Our starting design is a 68-residue helical minibinder that lays its second and third helices across the surface loops of its target, the Cu-Zn superoxide dismutase of Maricaulis. Nothing here has been assayed: every structure and every effect on binding is a model's prediction.

Here is the target: MLARTLLAFALTALAPAAMAQTPDASSENAPATVRVPISGHNGEALSGLAVFTEGPQGVLIRLRVNDLPVQARGQWHAVHLHETADCSGRGFTASGSHINPDSVAHGLLNPMGPAPADLPNIWADAAGNIHAELYATGITVTDAPGRVSLLDSDGSAIVIHAGPDDHHSQPIGGAGTRIACGAITAE

And here is the starting binder: RRRRRRRELLERLSDQEEEEFDEYEDFFSRFFRDYAANPDGFGSPSFRGFKFQLREFGAFLSDFLDRR

On the binder's second helix, Glu19 and Arg30 form salt bridges with target Arg178 and Glu83, while Glu20, Glu23 and Tyr24 gather around target Pro171. The third helix rests more lightly, against target Val104, Ala105 and Gln170. Each round makes replacements in the running best, which for now is this binder.

## Round 1

We begin with glutamate 19 to arginine, phenylalanine 52 to tyrosine and glutamate 56 to asparagine. Predicted affinity falls sharply. The variant cannot be placed reliably, so we have only the old contacts to go on. Putting a positive charge opposite target Arg178 could turn attraction into repulsion, but the other two replacements alter residues that lean on target Gln170 and may share the blame.

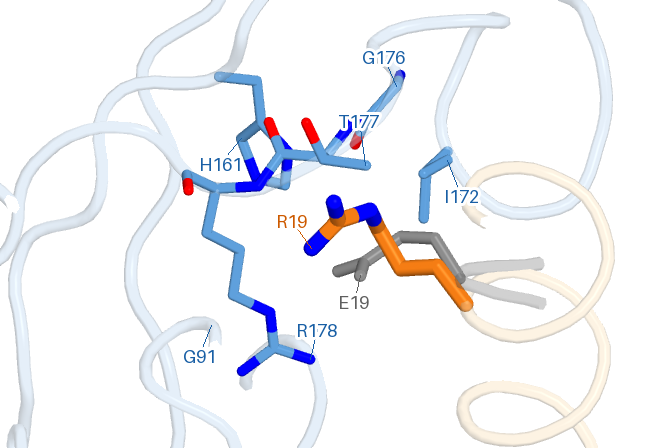
Glutamate 19 to arginine, overlaid on the earlier pose, with the old side chain gray, the new one orange and target residues, including Thr177 and Arg178, blue. Here and below, any dashes link polar atoms that lie close in one sampled model; the description keeps to bonds found in a majority of the models.

## Round 2

Next come aspartate 15 to proline, serine 46 to glutamine and phenylalanine 52 to glutamine. Together they are expected to help, and this becomes the running best. Binder position 15 still just grazes the target, and 46 has no lasting contact. Where Phe52 lay against target Ala105 and Gln170, Gln52 keeps the latter contact and hydrogen-bonds to target Asn110 and the His168 backbone. An amide seems to suit these polar partners, though it is not tested alone.

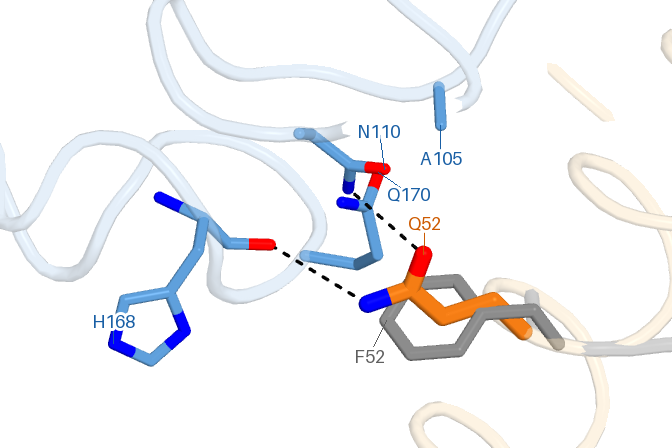
Phenylalanine 52 to glutamine near target Asn110, His168 and Gln170, with the old binder overlaid on the new pose.

## Round 3

With glutamate 19 to lysine, tyrosine 24 to leucine and phenylalanine 27 to tyrosine, predicted affinity falls steeply. No trustworthy pose emerges. Again a positive residue replaces the partner of target Arg178, a plausible cause, but the binder also loses its ring against target Pro171 and alters the one against Ser103.

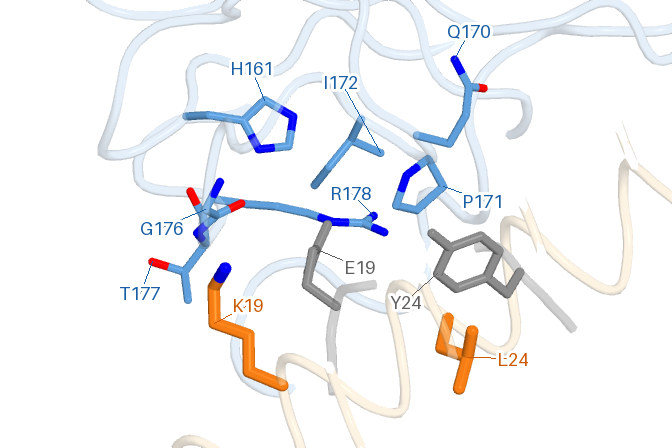
Glutamate 19 to lysine and tyrosine 24 to leucine, overlaid on the earlier pose near target Gln170, Pro171 and Arg178.

## Round 4

Now take a single replacement, proline 45 to arginine. It is expected to help greatly, and we carry it forward. The proline, on the third helix, hardly reached target Met112. Arginine lies against that methionine and hydrogen-bonds to the backbone of target Gly113. Binder Gln46 also gains a hydrogen bond to the target's Asp102 backbone, and binder Gln52 now meets Met112. Longer reach probably matters, and removing proline may also let the helix settle.

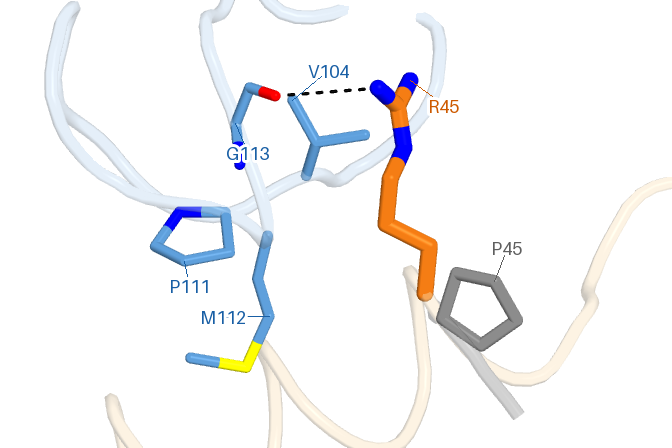
Proline 45 to arginine beside target Val104, Met112 and Gly113.

## Round 5

This round pairs glycine 49 to alanine with glutamine 53 to asparagine. Predicted affinity rises, and both join the running best. Glycine only brushed the surface, whereas alanine's methyl group sits against target Val104 and Ala105. Binder Arg45 and Gln46 gain contact with target Val104 and Ser103, respectively. Since Asn53 keeps glutamine's hydrogen bond to target Gln170, filling a small gap is the likelier explanation, but we cannot separate the two.

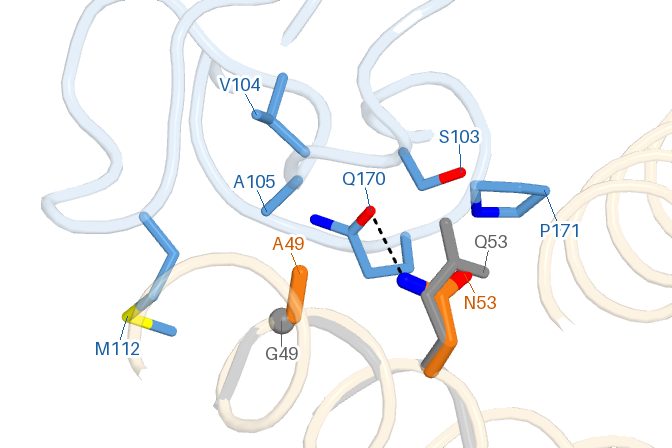
Glycine 49 to alanine and glutamine 53 to asparagine, facing target Val104, Ala105 and Gln170.

## Round 6

Changing arginine 48 to glycine leaves predicted affinity about level, so the running best stands. Binder position 48 nearly lets go of target Met112, and binder Gln52 loses its contact there too. Those contacts appear dispensable.

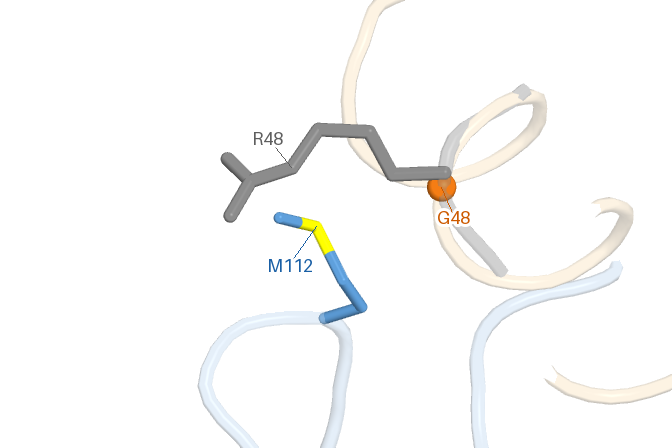
Arginine 48 to glycine next to target Met112.

## Round 7

Here we have glutamate 23 to glutamine, tyrosine 24 to phenylalanine and aspartate 66 to alanine. They are expected to make little difference and are not kept. Binder positions 23 and 24 lose their hydrogen bonds to the target backbone at His98 and Gln170, but retain most of their packing. Position 66 is off the interface. A new hydrogen bond from binder Asp26 to target Ser97 may offset the losses.

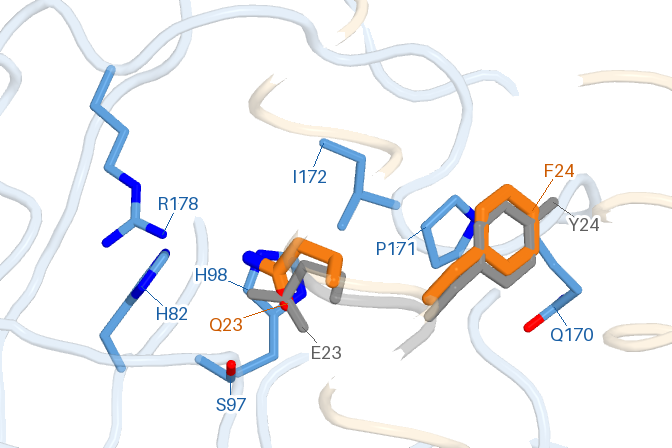
Glutamate 23 to glutamine and tyrosine 24 to phenylalanine among target His98, Gln170 and Pro171.

## Round 8

Glutamate 23 to glutamine returns, with phenylalanine 31 to tyrosine and glycine 43 to threonine. Predicted affinity holds steady, and the running best stays. This time Gln23 preserves both the packing and the bond to the target's His98 backbone, suggesting that a charge is optional here. Binder position 31 still skims target Ser103, and 43, in a loop, makes no stable contact.

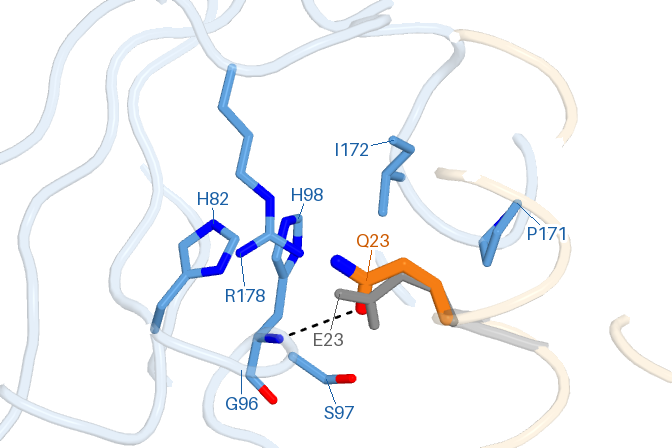
Glutamate 23 to glutamine between target Ser97, His98, Pro171 and Ile172.

## Round 9

Now consider glutamate 20 to methionine, phenylalanine 27 to leucine and glutamate 56 to proline. These are expected to hurt badly, and the binder's placement becomes uncertain. All three original residues touched the target: Glu20 at Pro171 and Ile172, Phe27 at Ser103, and Glu56 at Gln170, with a hydrogen bond to its backbone. Proline could both remove that bond and distort the third helix, although any of the three may contribute.

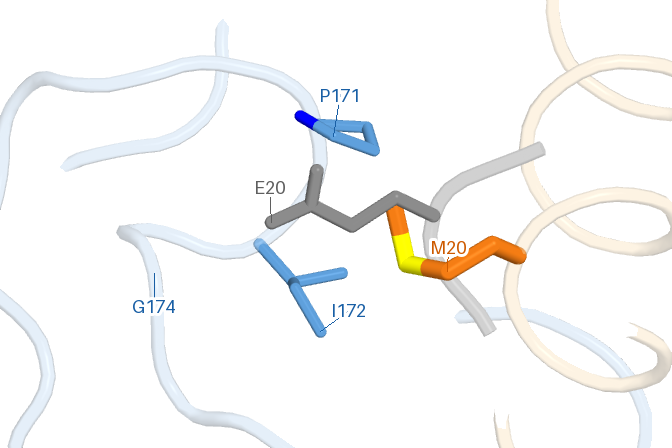
Glutamate 20 to methionine near target Pro171, Ile172 and Gly174.

## Round 10

On its own, phenylalanine 31 to tyrosine is expected to be neutral, and we leave it behind. Either ring only grazes target Ser103, and the added hydroxyl finds no partner.

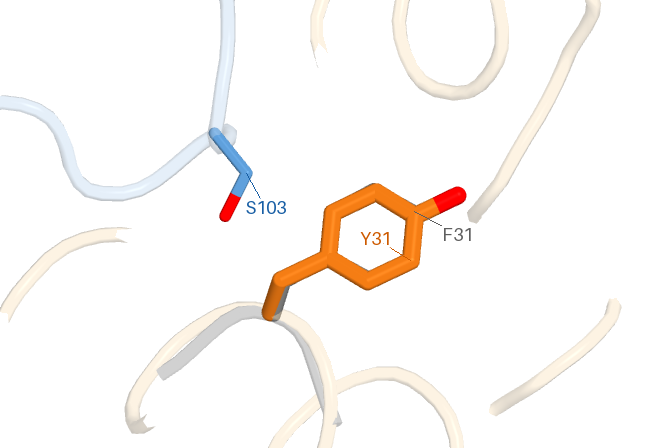
Phenylalanine 31 to tyrosine beside target Ser103.

## Round 11

After arginine 30 to leucine and arginine 45 to histidine, predicted affinity falls. Leucine gives up the salt bridge to target Glu83 and gains nothing in return. His45 still rests on target Val104 and Met112, but its hydrogen bond moves from the Gly113 backbone to that of Met112. Either the lost charge pair or histidine's shorter reach could be responsible.

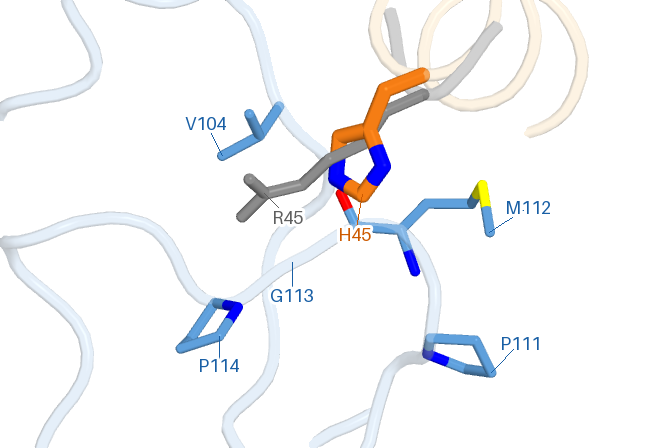
Arginine 45 to histidine against target Val104, Met112 and Gly113.

## Round 12

Next are glutamine 16 to serine and aspartate 26 to glutamate. Predicted affinity is essentially unchanged, so neither is kept. The shorter serine loosens a contact with target Gly176, apparently a minor one. Glu26, like the aspartate, touches target Ser97 and holds a negative charge near target Glu83, so any repulsion remains.

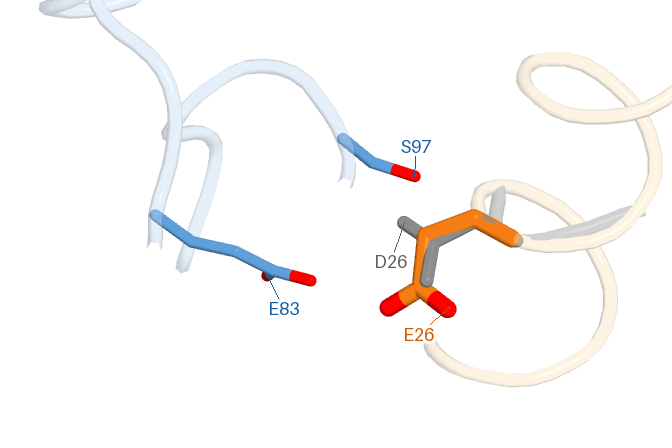
Aspartate 26 to glutamate near target Glu83 and Ser97.

## Round 13

Glutamate 19 to valine, together with tyrosine 24 to leucine, is expected to hurt. Valine touches target Thr177 but cannot pair with Arg178. Leucine stays on target Pro171 but loses Gln170, and binder Gln52 loses its bond to the target's His168 backbone. The fall is milder than in the rounds with a positive residue at 19, which fits losing an attraction without adding repulsion, though the accompanying replacements differ.

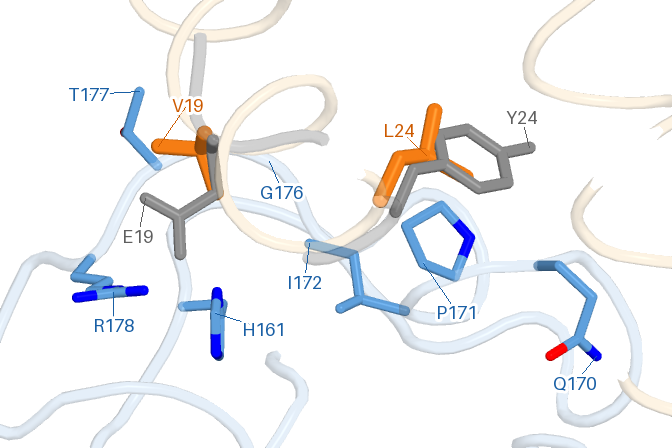
Glutamate 19 to valine and tyrosine 24 to leucine, with target Gln170, Pro171, Thr177 and Arg178.

## Round 14

Tyrosine 24 to phenylalanine, alone, leaves predicted affinity much the same, and the running best keeps tyrosine. The hydrogen bond to the target's Gln170 backbone goes, but the ring still covers Gln170 and Pro171, and binder Asp26 again bonds to target Ser97. The hydroxyl looks expendable.

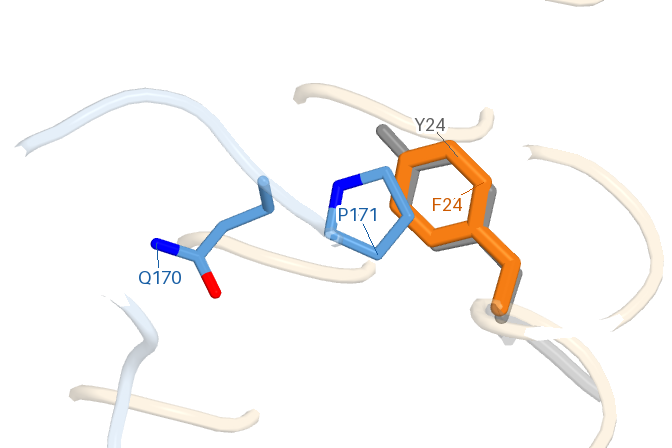
Tyrosine 24 to phenylalanine over target Gln170 and Pro171.

## Round 15

Combining phenylalanine 31 to tyrosine with glycine 43 to threonine is expected neither to help nor to hurt, and the pair is set aside. Tyr31 now settles against target Ser103 as binder Gln46 leaves it, while Thr43 stays clear of the target. Notice that binder Arg30 trades its salt bridge for contacts with target Asn100 and Pro101, so that bridge may be replaceable.

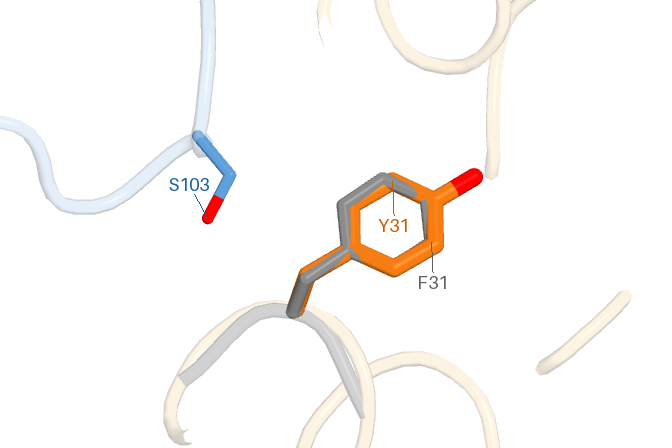
Phenylalanine 31 to tyrosine, shown with target Ser103.

## What this target wants

The overall best comes from round 5, with predicted affinity far above the start. It carries Pro15, Gln46 and Gln52 from round 2, Arg45 from round 4, and Ala49 and Asn53 from round 5.

Its sequence is: RRRRRRRELLERLSPQEEEEFDEYEDFFSRFFRDYAANPDGFGSRQFRAFKQNLREFGAFLSDFLDRR

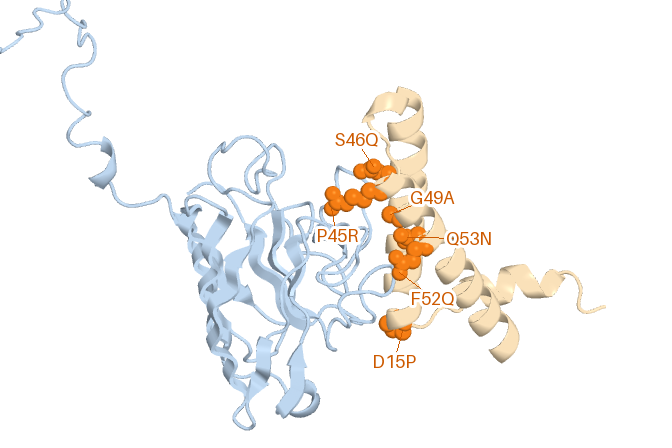
The whole final complex, with the target pale blue, the binder pale orange and the side chains that differ from the start as orange spheres.

The predictions favor a third helix fitted closely to the target's loops. The clearest evidence is for arginine at binder position 45, reaching target Met112 and Gly113. Grouped replacements also support a small nonpolar residue at 49, against target Val104 and Ala105, and an amide at 52, bonding to target Asn110 and His168. Polar side chains at 53 and 56 hold target Gln170.

On the second helix, they favor keeping an acid at 19 opposite target Arg178, glutamate or glutamine at 23, an aromatic ring at 24 over target Pro171, and probably arginine at 30. They argue against a positive or nonpolar residue at 19, leucine at 24 or 30, proline at 56, and disturbing binder Glu20 or Phe27, though each of those warnings rests on replacements made in combination.